Mutational analysis of a minibinder against an HTH asnC-type domain-containing protein

The target was an HTH asnC-type domain-containing protein, modelled with the sequence: MDDIDRNIIALLVEDARRSYGDIGSHVSLSAPSVKRRVDALRRSGAIEGFTAVLDHSAMGDATEALVELFYAPGTLLDEVAERLASHPQVVEAWSVTGDADAVARVRTHGNLELERLIMELQRDGSVVRTRTVVVLSRLVSRRN

The starting minibinder had the sequence: GEKFTVEAPEPGFEDASGRYIPEYLIKLEIEIDEKGITAAKITWRYEGKINEMDVTEEYLREFFKNYPEVAEKFKKALQ

Folding the sequences together gives this model.
């Protein structure tokens, strides 16, 4: 990845809907040349994809929470990842330091679905305890 | 703020491993100030596992609407 690629990425981070012609005017390349570089960045995985960023509160009854998961000793991380990924309400999850073993960021349509999801998550794998905080609002949201 | 704890002191079932297993809300911890509830934690046991959740007053009101038998137990414990 060269400096031109880095400049293309910075422009897309600002606004992913920029035309390749507009990007090209900033980096002194033709639109087809920009397209070829973007396609290569996607193939390599440097750009994982493009998506809409939503205000989930405007979409209705979105409830968001962070669920800490505590696993029995000897639980394999790959198995944890597979089980968490099987629940579409789990938006992100991390293995963390501290007394919890993992934290899952979850989104549900309301409080009853959140409670059901917690009970489902505690059944997956060797979970022995959970601890949850409900997100009140997002103070900062950066995608990149 | 003023703190208030209501527990369900009934002993649960002991499984083969000797662990306590109640099938309902086992603890409600509330912090209150002049404007109302500022913090609340619900602790419950389900299928032998402990779940804790830090929630708002609004969440707690909805929780008790959804689980009125639990709300009655806690109302009696407050008397």
């Amino acid at each position: 990845m060269d400096d031109i690629d880095r400049n293309i990425i910075a422009l897309l981070v600002e606004d992913a809907r920029r035309s390749y012609g507009d990007i090209g005017s900033h980096v002194s390349l033709s639109a087809p040349s920009v397209k070829r570089r973007v396609d290569a960045l996607r193939r390599s995985g440097a750009i994982e994809g493009f998506t809409a960023v939503l205000d989930h509160s405007a979409m209705g009854d979105a409830t968001e929470a962070l669920v800490e998961l505590f696993y029995a000793p000897g639980t394999l991380l790959d198995e944890v990842a597979e089980r968490l990924a099987s629940h579409p309400q789990v938006v992100e999850a991390w293995s963390v330091t501290g007394d919890a073993d993992a934290v899952a960021r979850v989104r549900t349509h309301g409080n009853l679905e959140l409670e059901r999801l917690i009970m489902e998550l505690q059944r997956d794998g060797s979970v022995v305890r959970t601890r949850t905080v409900v997100v009140l609002s997002r103070l900062v949201s950066r995608r990149n | 703020g003023e703190k208030f704890t209501v527990e369900a002191p009934e002993p649960g079932f002991e499984d083969a491993s000797g662990r306590y297993i109640p099938e309902y809300l086992i603890k409600l911890e509330i912090e209150i100030d002049e404007k109302g509830i500022t913090a609340a934690k619900i602790t419950w046991r389900y299928e032998g596992k402990i779940n804790e959740m830090d929630v708002t007053e609004e969440y707690l009101r909805e929780f008790f609407k959804n689980y009125p038998e639990v709300a009655e137990k806690f109302k009696k414990a407050l008397q």

All structures and effects described here came from computational prediction, and none was confirmed by experiment.

The first variant, R19Y, was predicted to bind far more weakly than the starting design. Binder Arg19, in the third strand, had no steady contact with the target, yet with tyrosine in its place the complex could not be modelled with confidence. The contacts did not explain this result, and the starting sequence remained the working design.

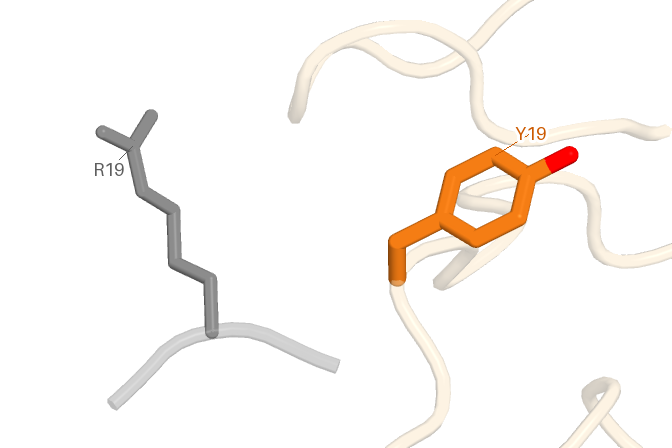
The R19Y site, with the old side chain in gray and the new one in orange; target residues, blue in other close-ups, are too distant to be drawn. In every panel, a dashed line is a polar contact in that particular model; the description keeps to bonds found in a majority of the models.

M53R was predicted to diminish binding sharply and was discarded. Met53 lay in the binder's sixth strand, which paired with a target strand, and its side chain rested against target Leu114, Thr132 and Val134. No reliable binding mode emerged with arginine, probably because this largely nonpolar patch could not accommodate a buried charge.

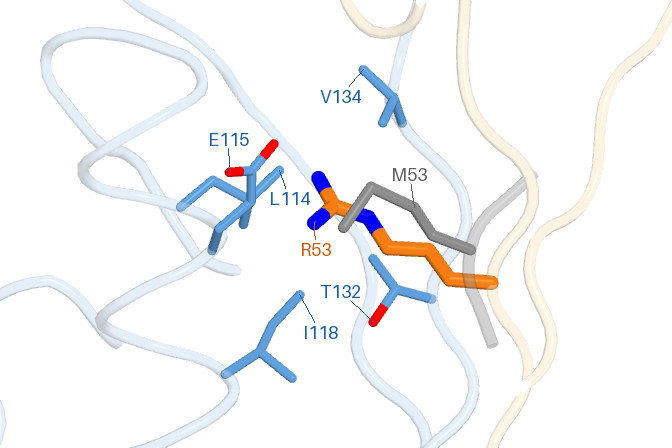
M53R among target Leu114, Glu115, Ile118, Thr132 and Val134.

With Y46T/E62D, predicted binding was much weaker, and neither mutation was kept. Binder Tyr46, in the fifth strand, had leaned on target Met119, while Glu62, in the binder's first helix, had hydrogen-bonded to target Asn111. The variant could not be placed confidently. Both shorter side chains may have fallen out of reach of their partners, but their effects could not be separated.

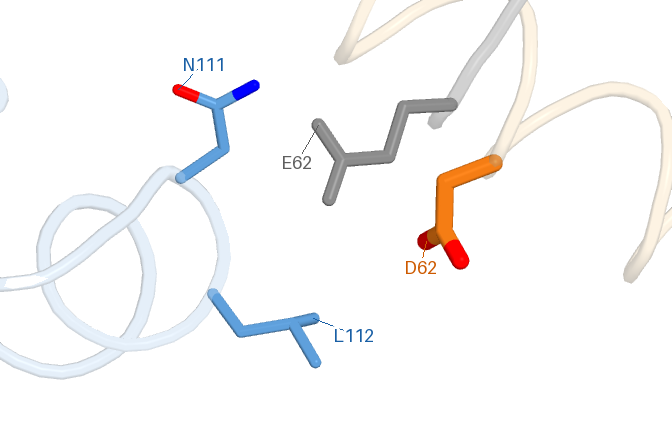
E62D beside target Asn111 and Leu112.

The charge reversal E52R was predicted to bind far more weakly and was dropped. In the binder's sixth strand, Glu52 had formed backbone hydrogen bonds with target Thr130 and Thr132, and salt bridges with target Arg129 and Arg131. Arginine gave no dependable complex, plausibly because it replaced attraction to those two positive side chains with repulsion.

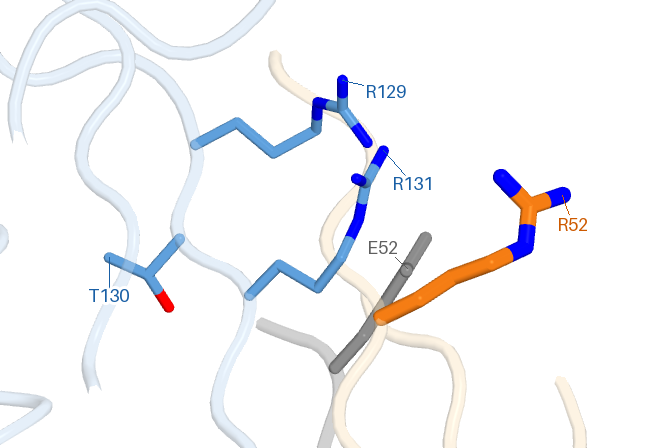
E52R with target Arg129, Thr130 and Arg131.

N51Q greatly diminished predicted binding, leaving the working design unchanged. Binder Asn51, also in the sixth strand, had sat against target Ile118 and hydrogen-bonded to target Gln122 and Thr130. Glutamine carries the same amide on a chain one methylene longer, so the lack of a confident model suggested a site with little tolerance for extra length.

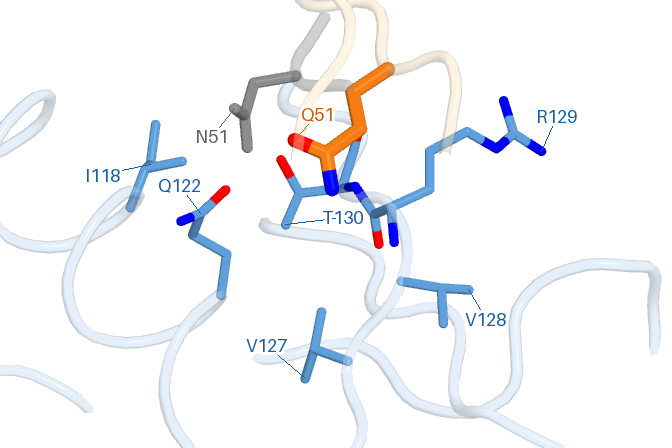
N51Q and nearby target residues, including Ile118, Gln122 and Thr130.

E47N left predicted binding essentially unchanged and was not carried forward. Glu47, in a binder loop, had formed a salt bridge with target Arg123, which asparagine only grazed. Binder Lys49 also lost its hydrogen bond to the target Gln122 backbone, and binder Glu52 its salt bridge to target Arg131, while binder Tyr67 gained contact with target Leu112. The loop's salt bridge thus appeared dispensable.

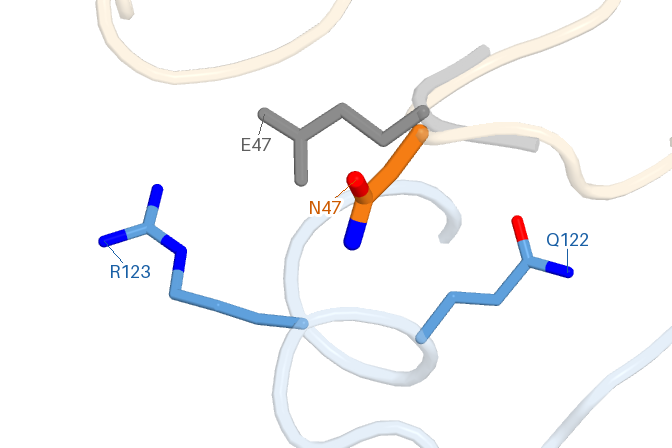
E47N near target Gln122 and Arg123.

The I50D/E52S variant was predicted to bind much more weakly and was set aside. Both binder positions had paired with the target backbone, with Ile50 also lying against target Arg129. No trustworthy arrangement was found for the variant. Removing the Glu52 salt bridges was a plausible cause, although a contribution from Asp50, a poor strand former, could not be excluded.

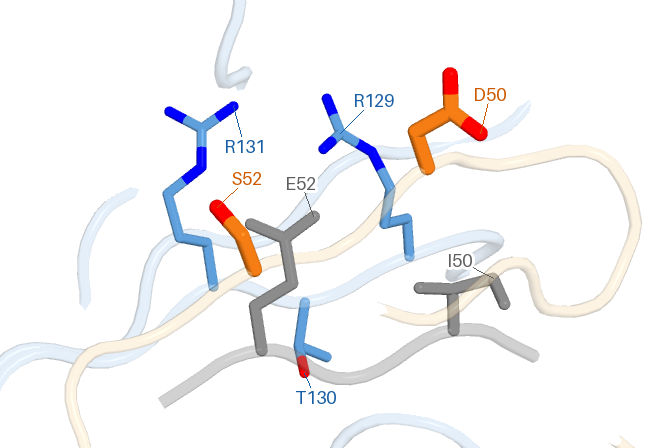
I50D/E52S opposite target Arg129, Thr130 and Arg131.

I50E was predicted to boost binding and became the working design. The glutamate gave up isoleucine's contact with target Arg129, but its backbone now hydrogen-bonded to target Val128 as well as Thr130. Elsewhere, binder Phe13 settled against target Arg116 and Met119, although binder Glu10 approached the like-charged target Glu115 and binder Asn66 left target Leu112. Extended strand pairing and new packing may have accounted for the gain, since Glu50 itself formed no salt bridge.

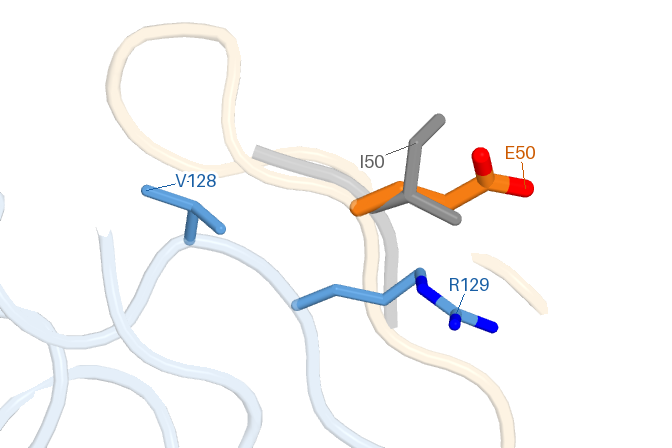
I50E alongside target Val128 and Arg129.

Adding D54H/E72K gave a variant predicted to bind more tightly, and both mutations were retained. In the binder's sixth strand, His54 kept aspartate's backbone hydrogen bond to target Thr132, while position 72, in the second helix, had no steady target contact before or after. Binder Tyr59 and Glu62 gained packing with target Val134 and Asn111, respectively. Binder Tyr67 replaced Tyr24 as a hydrogen-bond partner of target Glu115, and binder Glu10 moved away from that acid, while binder Ser17 lost a hydrogen bond to target Arg123. The benefit seemed indirect and could not be assigned to either mutation.

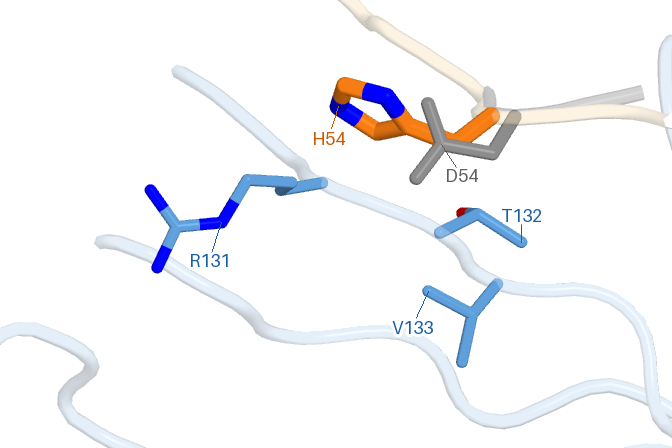
D54H with target Arg131, Thr132 and Val133.

Y59R/F63Y was predicted to diminish binding severely and was rejected. In the binder's first helix, Tyr59 had contacted target Asn111, Glu115 and Val134 and hydrogen-bonded to Glu115, which binder Phe63 only brushed. Neither replacement held a steady contact. The binder shifted, separating its Asn51 from target Ile118 and breaking the bond between its Tyr67 and target Glu115. Loss of the Tyr59 ring was a likely cause, though it was not tested alone.

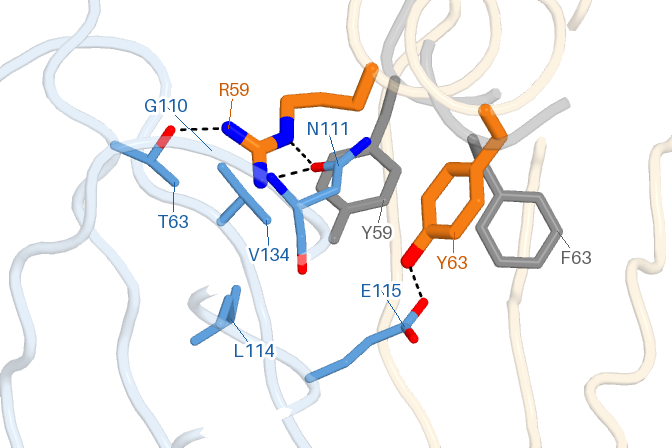
Y59R/F63Y with target residues including Asn111, Leu114, Glu115 and Val134.

D15L/W44N boosted predicted binding and was incorporated into the working design. Asp15, in the binder's second strand, had formed a salt bridge with target Arg123 but lay close to the negatively charged target Glu120. Leucine instead nestled against target Arg116, Met119 and Glu120, and binder Ala16 and Ser17 gained hydrogen bonds to Glu120. In the fifth strand, binder Trp44 had covered target Glu115 and Met119, whereas asparagine scarcely reached Met119. Binder Arg19 also lost a like-charge approach to target Arg123, and binder Met53 its contact with target Val134. Exchanging repulsion for nonpolar packing could explain the gain, but neither mutation was isolated.

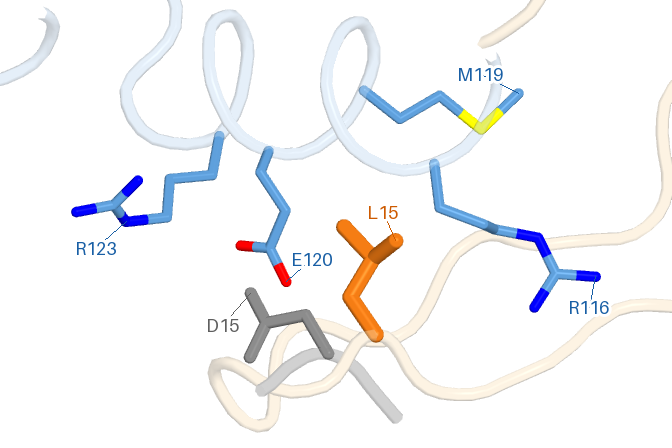
D15L amid target Arg116, Met119, Glu120 and Arg123.

The R19H/H54S variant was predicted to bind about as well as the working design and was not adopted. Binder Arg19 by now rested against target Arg123, as did its histidine replacement, and binder Ser54 preserved the backbone bond to target Thr132. Three binder interactions were lost at little apparent cost: Glu52's salt bridge to target Arg131, Glu62's bond to the target Asn111 backbone, and Asn66's contact with target Leu112.

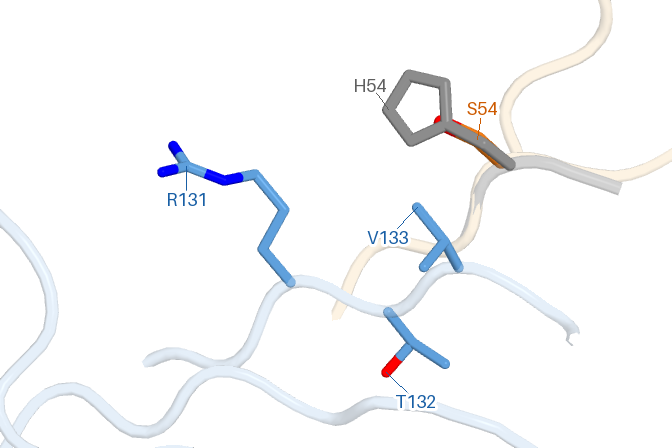
H54S beside target Arg131, Thr132 and Val133.

At the same positions, R19W/H54N was predicted to bind far more weakly and was discarded. The model was too uncertain to show whether the contacts with target Arg123 and Thr132 survived. Together with R19Y and the tolerated histidine, this suggested that binder position 19 disfavored large aromatic rings, although Asn54 may also have contributed.

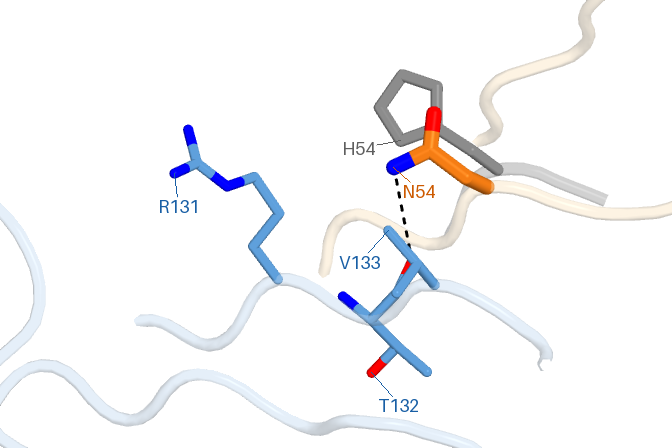
H54N near target Arg131, Thr132 and Val133.

H54T made no appreciable difference to predicted binding, so histidine stayed. Threonine maintained the backbone bond to target Thr132. Binder Met53 regained contact with target Val134, while binder Glu52 lost its salt bridge to target Arg131 and binder Asn66 its contact with target Leu112. Position 54 appeared to act mainly through its backbone.

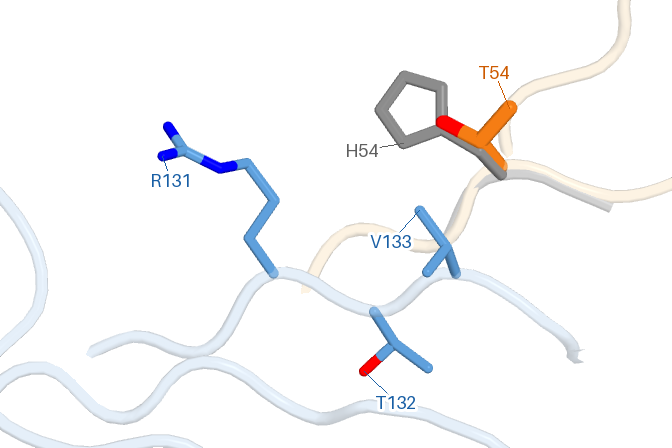
H54T facing target Arg131, Thr132 and Val133.

Predicted binding was about the same with A16E, which was not kept. This binder loop residue hydrogen-bonded to target Glu120 through its backbone both before and after the mutation. The added negative charge was presumably able to stay clear of the target carboxylate.

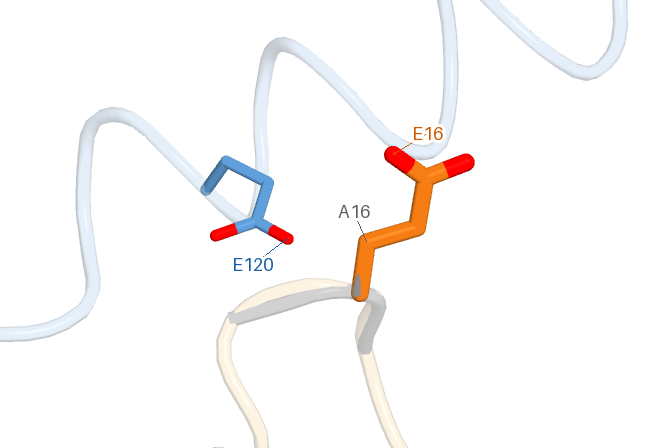
A16E next to target Glu120.

N51H/E62Q was predicted to diminish binding greatly and was dropped. Binder Asn51 had engaged target Ile118, Gln122 and Thr130, and binder Glu62 had bonded to both the side chain and backbone of target Asn111. The variant yielded no reliable complex. A poor fit of the larger histidine would agree with N51Q, but the share due to Gln62 was unknown.

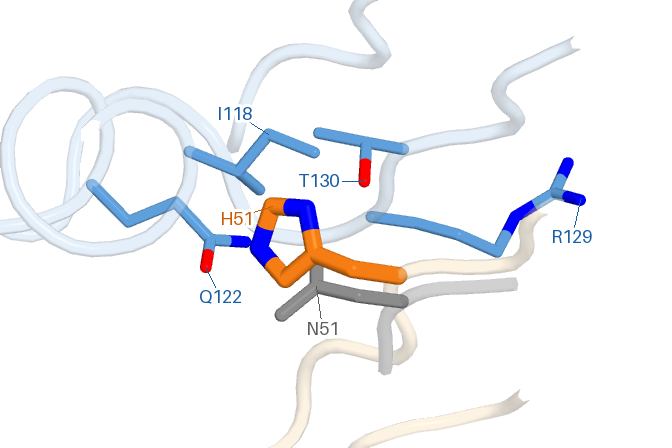
N51H among target Ile118, Gln122, Arg129 and Thr130.

A16G had a neutral predicted effect, and alanine was retained. Glycine made the same backbone hydrogen bond to target Glu120. Along with A16E, this implied that the side chain at binder position 16 mattered little.

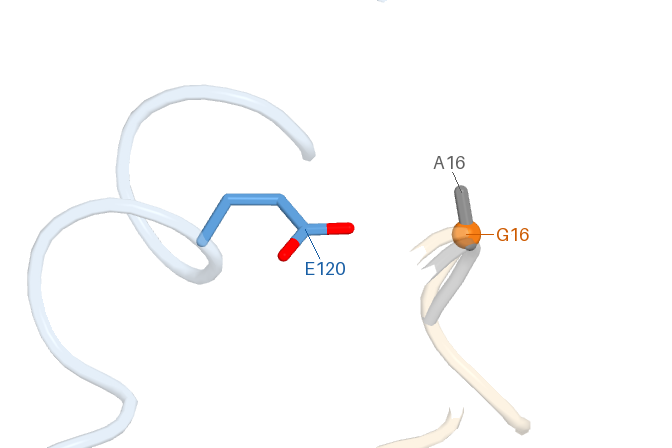
A16G with target Glu120.

The F13Q/T56L variant was predicted to bind more weakly and was not adopted. Phe13, in the binder's second strand, had lain across target Arg116 and Met119, whereas glutamine offered only a hydrogen bond to Arg116. In a binder loop, Leu56 made fuller contact with target Leu136 than threonine had, while binder Asn66 lost contact with target Leu112. The lost aromatic packing may have outweighed the new contacts, although the mutations were only tested together.

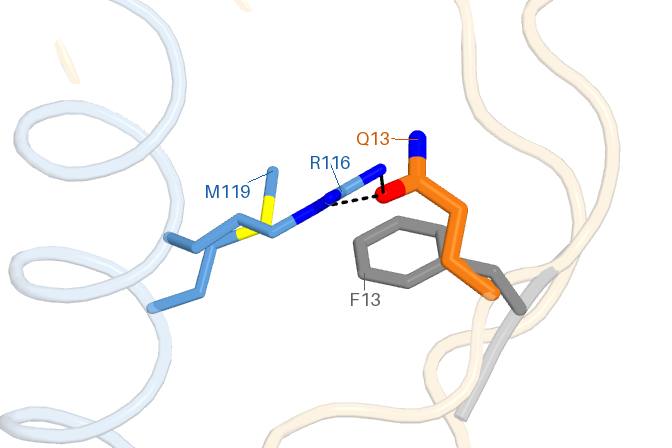
F13Q beside target Arg116 and Met119.

The best design overall carried D15L/W44N/I50E/D54H/E72K. Its interface was modelled with confidence, and it was predicted to bind far more tightly than the starting design.

Its sequence was: GEKFTVEAPEPGFELASGRYIPEYLIKLEIEIDEKGITAAKITNRYEGKENEMHVTEEYLREFFKNYPEVAKKFKKALQ

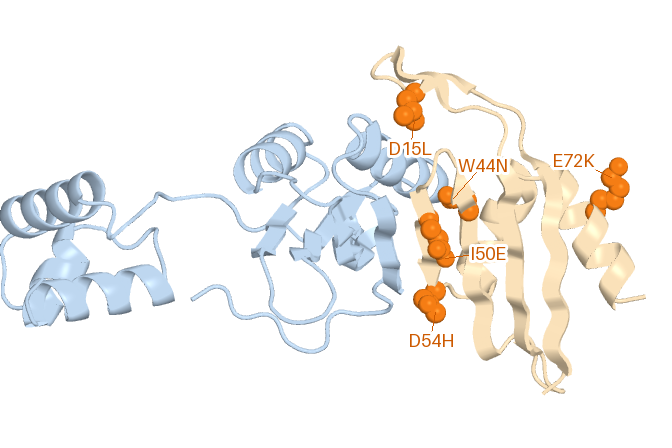
The final complex, with the target in pale blue, the binder in pale orange and side chains differing from the start as orange spheres.

Overall, the predictions favored a binder strand, residues 50 to 54, paired with the target backbone at Val128, Thr130 and Thr132. Along that strand they favored glutamate at 50, a compact asparagine at 51, an acid at 52 facing the target's arginines, and a nonpolar methionine at 53, while 54 accepted histidine, serine or threonine. Against the target helix, where most evidence came from paired mutations, they favored nonpolar binder residues (Phe13, Leu15 and Tyr46) around target Met119, together with binder Tyr59 and Glu62 at target Asn111. Binder positions 16 and 47 tolerated the replacements tried. The predictions argued against arginine at binder positions 52 or 53, a longer side chain at 51 and large aromatic rings at 19. More tentatively, they disfavored removing the rings at binder positions 13, 46 or 59, or leaving an acid at 15 beside target Glu120.